A minibinder against an archaeal MoaD/ThiS family protein

The binder covered a patch of strands, the loops around them and part of the glycine-rich tail of a MoaD/ThiS family protein from a Candidatus Bathyarchaeota archaeon. All structures and binding outcomes described here were computed, not measured.

Target sequence: MIIVRVHFLFNLRSIVGEKEVLLKLENGSTIKDLMRLLIRQYGEKLEKSLRIKDGKSDLSITILVNGRNIDFIKGFETPLFNGDVVSIVPPAGGG

Starting binder, 89 residues: SLNEKDAEELVELFAKVKGIEDKEKVKENLKAVGGDLRELKELVKKLIEKGSKEALAIVKNLINGVESGEMSEDDLETFVEIMKRHLAQ

Computed backbone of the complex, before any changes:
């Protein structure tokens, strides 16, 4: 098992009700596995905020692992390791 | 005050990264966030000096958050940690 720390920015914080959470994942887990777990725990409201539009990535959401954008690693297949910090940055809203 | 000067300097740093439509609004939004802007300023300087597409994208995300007027002190602290971890790579 690995433990990762997840930060929720802007409107995601109010949806989740926390600025950060600690999550347990199986060894070999990826960002995709993390996102599935988060949607399972926090439900439809979070899912709608993170949903990929029409079967392809909506670049409006930025996901960082230890300050590195996953787009520069392996995207959703980016592997996670114990102690990793994941930041989920939605687009800054229209006000 | 010290936050006034740090906010002014941050706005000028932000302007190096992207166009800022209303510098006075951005300055006031920064002041309203609360917290210590000094560390944020120094990290933004370091990311701009690094100048990579990825480093500048982090700064752009921060700027967009400040422009929105909905950035919290907790959001600011999270950006500080993001920037520290990025620079530690």
């Amino acid at each position: 098992m690995i433990i990762v720390r997840v930060h929720f920015l802007f409107n995601l914080r109010s949806i989740v009700g926390e600025k950060e959470v600690l999550l347990k994942l199986e060894n070999g887990s990826t960002i995709k596995d993390l996102m599935r777990l988060l949607i399972r725990q926090y439900g439809e409201k979070l899912e709608k905020s993170l949903r990929i539009k029409d079967g392809k990535s909506d670049l409006s959401i930025t996901i960082l692992v230890n300050g590195r954008n996953i787009d520069f690693i392996k995207g959703f297949e980016t592997p996670l390791f114990n102690g990793d910090v994941v930041s989920i940055v939605p687009p800054a809203g229209g006000g | 005050s010290l936050n006034e000067k740090d906010a002014e300097e941050l706005v000028e740093l932000f302007a190096k990264v992207k166009g800022i439509e209303d510098k006075e609004k951005v300055k006031e939004n920064l002041k309203a966030v609360g917290g210590d802007l000094r560390e944020l300023k120094e990290l933004v300087k370091k990311l701009i000096e690094k100048g990579s597409k990825e480093a500048l994208a982090i700064v752009k995300n921060l700027i967009n958050g400040v422009e929105s007027g909905e950035m919290s002190e907790d959001d600011l602290e999270t950006f500080v940690e993001i920037m520290k971890r990025h620079l530690a790579q």

The target presented hydrophobic Leu9, Phe10 and Leu64, with charged Arg5, Arg13, Lys19 and Arg68 around them. The binder met this surface mostly through its fifth helix. Each trial made one change to the parent, the best design up to that point.

Trial 1 was I82L, in the fifth helix, where the binder's Ile82 packed against the target's Leu64 and Ser87. Predicted binding of the mutant was greatly diminished. No reliable bound arrangement emerged, so there were no new contacts to read. Leucine is as large as isoleucine but branches farther from the backbone, which suggested that shape mattered here. Ile82 stayed.

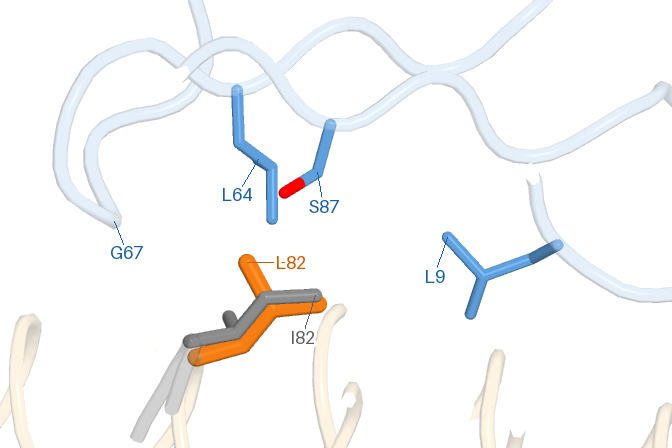
I82L is shown near the target's Leu64 and Ser87, with the old side chain gray, the new one orange and target residues blue. Only one of the repeated predictions is pictured each time, with dashes for its possible hydrogen bonds; a bond that most other predictions lack is treated as absent in the text.

Trial 2 made S68L in the fourth helix, where the binder's Ser68 only grazed Ala92 and Gly93 of the target's tail. With leucine introduced, the modelled complex was weaker. Leucine merely brushed Ala92, although the binder's Asn64 now packed there. The tail probably offered no pocket for a larger side chain, and serine was kept.

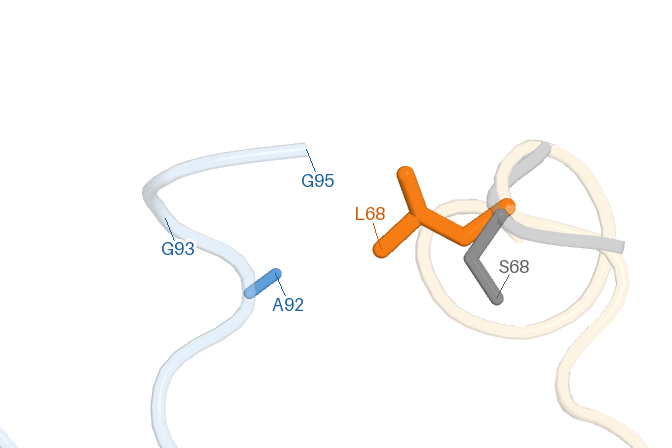
S68L is shown beside the target's Ala92, Gly93 and Gly95.

Trial 3, M83F, replaced a fifth-helix methionine that had no lasting contact with the target. The prediction flagged a possible gain in affinity. Phenylalanine had no lasting contact either, but the binder's Ile58 now reached the target's Leu64. The effect was presumably indirect, perhaps through the ring adjusting how the binder's helices packed together. This variant became the parent.

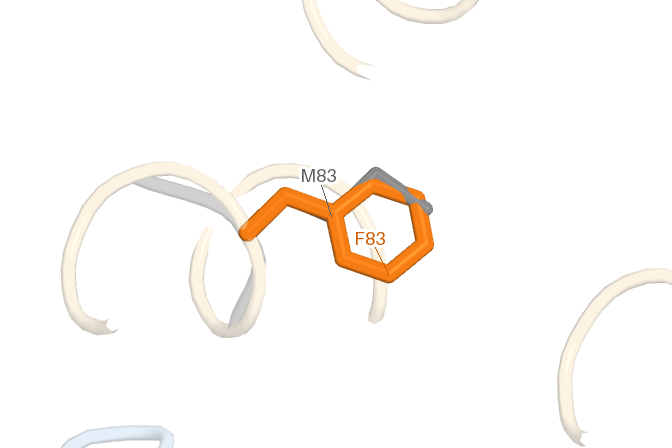
M83F is shown with no target residue near enough to draw.

Trial 4 was E54L. The binder's Glu54, in the fourth helix, formed a salt bridge with the target's Arg68, hydrogen-bonded to the backbone of Asn69, and lay against Arg68 and Phe72. In the model, the change seemed highly unfavorable to binding. The variant could not be placed on the target with confidence. Leucine can make neither polar interaction, the likely cause, so glutamate remained.

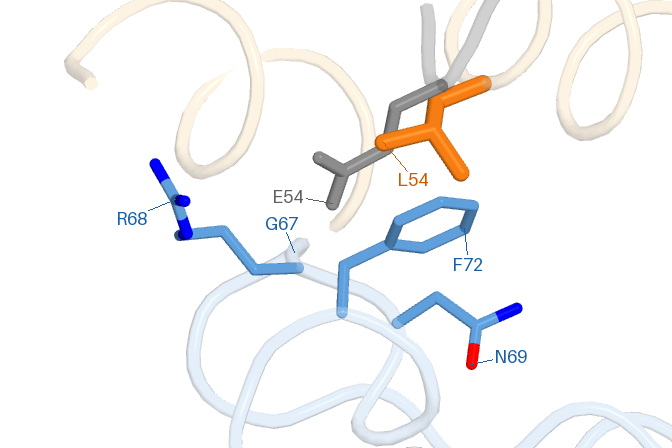
E54L is shown with the target's Arg68, Asn69 and Phe72.

Trial 5 tried S68P, at a serine that in this parent rested on the target's Ala92. The variant was predicted to bind far less strongly than the parent. Proline held no steady contact, binder Ile58 left target Leu64, and binder Glu70 lost its hydrogen bond to the target's Gly93 backbone. Proline lacks the amide hydrogen used in helical bonding and may have distorted the end of the fourth helix. It was discarded.

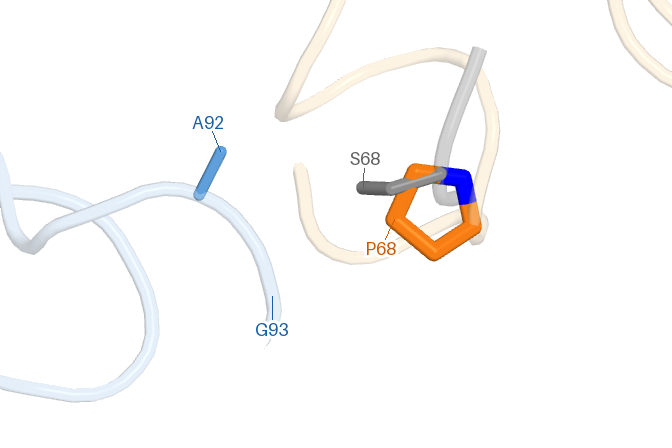
S68P is shown next to the target's Ala92 and Gly93.

Trial 6, E70A, shortened a binder loop residue that touched the target's Gly93 and hydrogen-bonded to its backbone. The change was expected to leave the complex about as strong as before. Alanine lay against the target's Phe10 instead. Binder Ser68 gained a hydrogen bond to the target's Ala92 backbone and binder Lys53 met target Phe72, while binder Ser72 lost its bond to target Arg13. These exchanges may have balanced out, and the parent was retained.

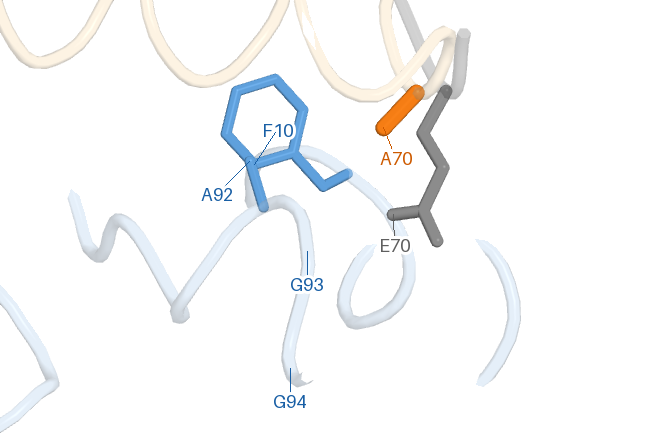
E70A is shown among the target's Phe10, Ala92 and Gly93.

Trial 7 made I82V, at the isoleucine seated on the target's Leu64 and Ser87. The mutant's computed binding was diminished. Valine kept Leu64 but no longer reached Ser87, and a new contact between binder Asn61 and target Thr62 did not compensate. Valine branches like isoleucine but is one carbon smaller, so it probably underfilled the site. It was not adopted.

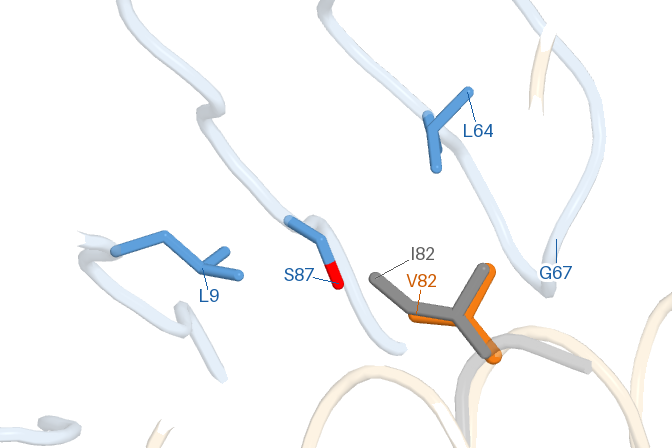
I82V is shown facing the target's Leu9, Leu64 and Ser87.

Trial 8 was F79M, in the fifth helix, where the binder's Phe79 packed on the target's Leu9 and Phe10. With methionine in place, the predicted complex was weaker. Only the Leu9 contact survived. Binder Asp75 also came against Leu9, but binder Ser68 and Glu70 lost contacts with the target's tail. A flexible chain seemed a poor substitute for a broad ring against Phe10, and Phe79 stayed.

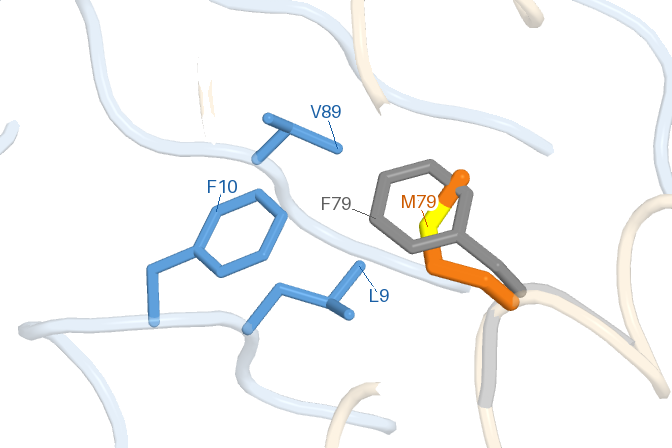
F79M is shown with the target's Leu9, Phe10 and Val89.

Trial 9, E81L, changed a fifth-helix glutamate that lay against the target's His7. It had paired with the target's Arg5 in the starting design, though not in this parent. The model signalled a possible loss of affinity. Leucine still touched His7, and the binder's Arg85 no longer sat near Arg5. The contacts did not explain the loss, though removing an acid near two arginines may have contributed. Glu81 was kept.

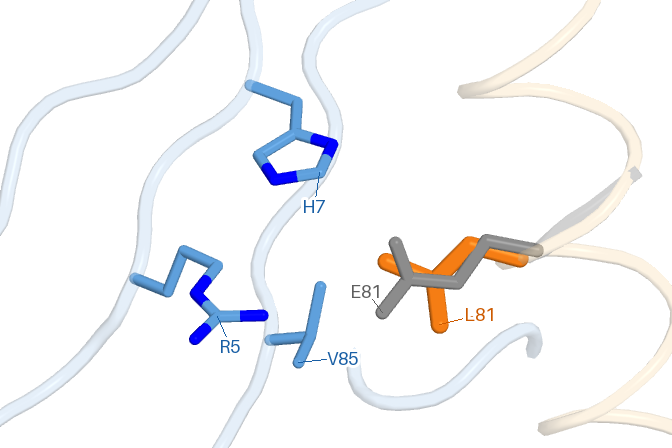
E81L is shown beside the target's Arg5, His7 and Val85.

Trial 10 was E54V, at the glutamate that engaged the target's Arg68, Asn69 and Phe72. The change appeared strongly unfavorable to predicted binding. Valine touched only Phe72, and the binder's Ile58, Glu70 and Ser72 lost contacts too. Together with E54L, this suggested that the salt bridge and backbone hydrogen bond helped position the whole binder. The parent stood.

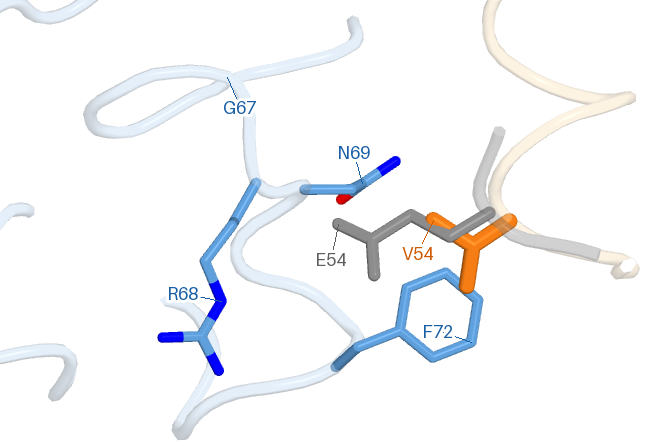
E54V is shown near the target's Arg68, Asn69 and Phe72.

Trial 11 made E70M, at the loop glutamate bonded to the target's Gly93 backbone. The variant was computed to bind about as strongly as the parent. Methionine gave up that bond and spread over the target's Phe10, Asn11 and Ala92. As with alanine, new packing may have offset the lost bond, so the position looked tolerant. The change was not carried forward.

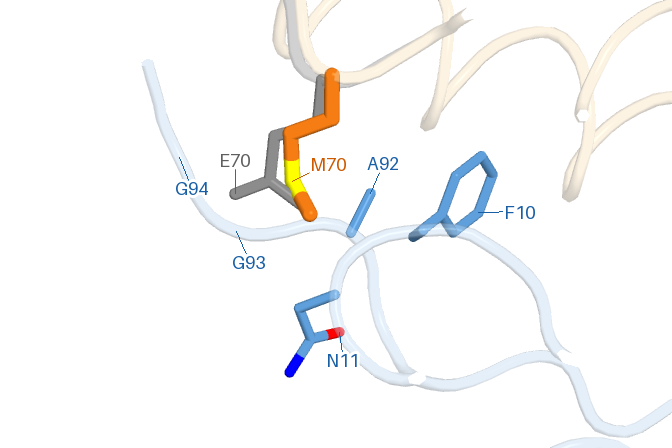
E70M is shown with the target's Phe10, Asn11, Ala92 and Gly93.

Trial 12, D74R, reversed the charge of a fifth-helix aspartate that packed and formed a salt bridge with the target's Lys19. It was expected to weaken the complex. Arginine lost Lys19 and sat close to the target's Arg13. Trading attraction for repulsion on this positive patch was the likely reason, and Asp74 remained.

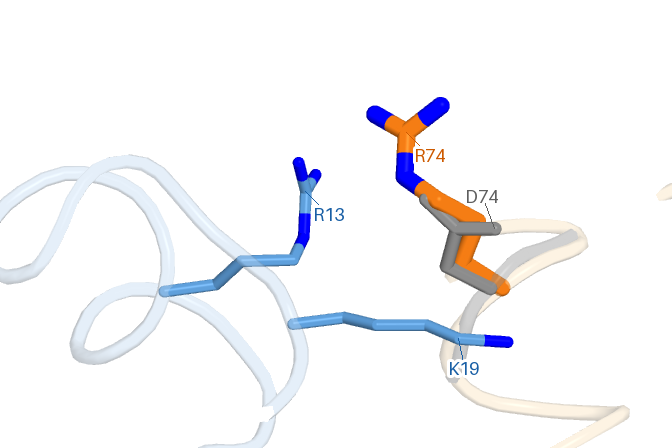
D74R is shown with the target's Arg13 and Lys19.

Trial 13 was R85M, in the fifth helix. The binder's Arg85 packed on the target's Asn66 and Val85, hydrogen-bonded to Asn66, and lay near the like-charged Arg5. The mutant's predicted binding was enhanced. Methionine preserved the packing, without the hydrogen bond or the positive charge. Relief from repulsion probably outweighed the lost bond, and this variant became the parent.

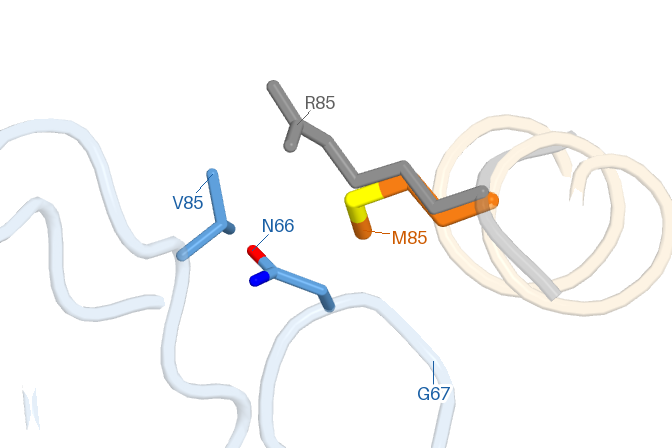
R85M is shown against the target's Asn66, Gly67 and Val85.

Trial 14 made E81R, at a glutamate that now formed a salt bridge with the target's Arg5 as well as touching His7. Once arginine was introduced, the modelled complex was weaker. It hydrogen-bonded to His7 and paired with the target's Glu20, but put positive charge beside Arg5. Since leucine had also lost ground, the site seemed to prefer an acid, and glutamate stayed.

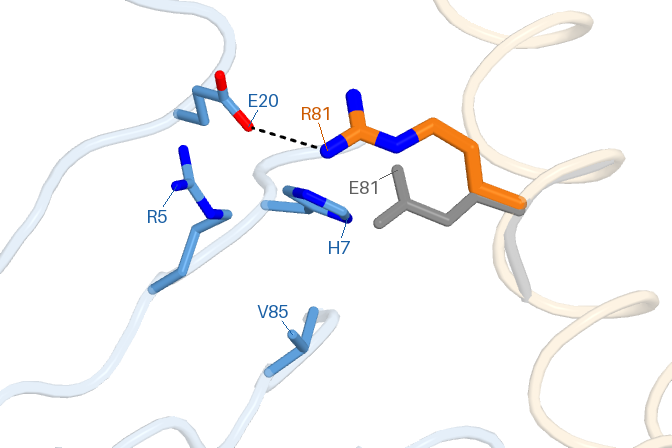
E81R is shown among the target's Arg5, His7 and Glu20.

Trial 15 was I82E, at the isoleucine packed on the target's Leu64 and Ser87. The prediction pointed to a possible drop in affinity. Glutamate kept both contacts, touched the target's Gly67, and hydrogen-bonded to Ser87 and the Gly67 backbone. Binder Lys53 and Asn61 gained contacts, while binder Glu70 lost its bond to the tail. Burying a charge beside Leu64 probably cost more than the new bonds repaid, so Ile82 was retained.

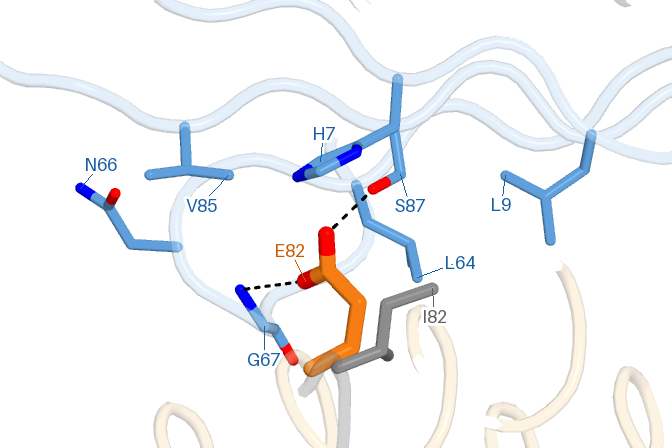
I82E is shown with the target's Leu64, Gly67 and Ser87.

Trial 16, M71A, trimmed a binder loop methionine that rested on the target's Phe10. In the model, the change seemed favorable to binding. Alanine still touched Phe10, so the contacts left the gain unexplained, though a smaller side chain may have eased the fit. The change was kept.

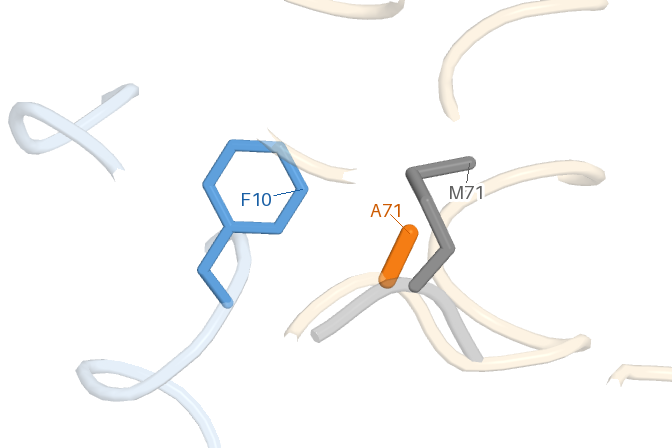
M71A is shown beside the target's Phe10.

The best design overall carried M71A/M83F/R85M. It was predicted to bind far better than the starting design, and its interface was modelled with confidence.

Final binder: SLNEKDAEELVELFAKVKGIEDKEKVKENLKAVGGDLRELKELVKKLIEKGSKEALAIVKNLINGVESGEASEDDLETFVEIFKMHLAQ

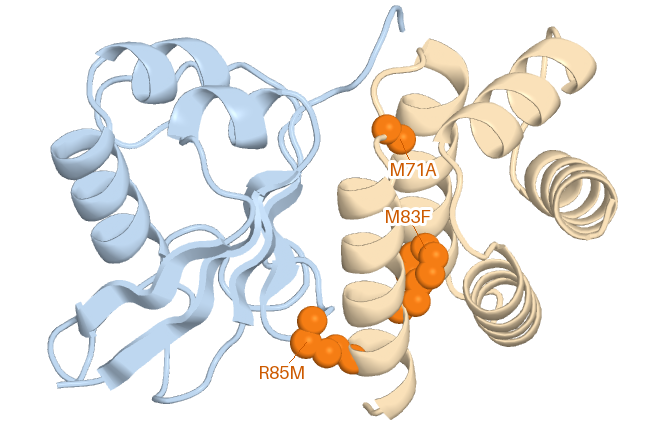
The final complex is shown with the target pale blue, the binder pale orange and the side chains that differ from the start as orange spheres.

The predictions favored a binder with closely fitted hydrophobic side chains flanked by acids. Binder position 82 wanted isoleucine against the target's Leu64 and Ser87, and position 79 preferred phenylalanine to methionine against Leu9 and Phe10. Glutamate at binder position 54 appeared essential opposite the target's Arg68 and Asn69, and acids were also favored at 74, near Arg13 and Lys19, and at 81, near Arg5. The binder's Asp75, Thr78, His86 and Gln89 contributed contacts but were never tested.

Elsewhere on the binder, the predictions favored neutral methionine at 85, small alanine at 71 and phenylalanine at 83, away from the interface, while position 70 tolerated both substitutions tried. They argued against positive charge facing the target's Arg5 or Arg13, hydrophobic replacements at binder positions 54 and 81, leucine or proline at 68, and a reshaped, smaller or charged side chain at 82.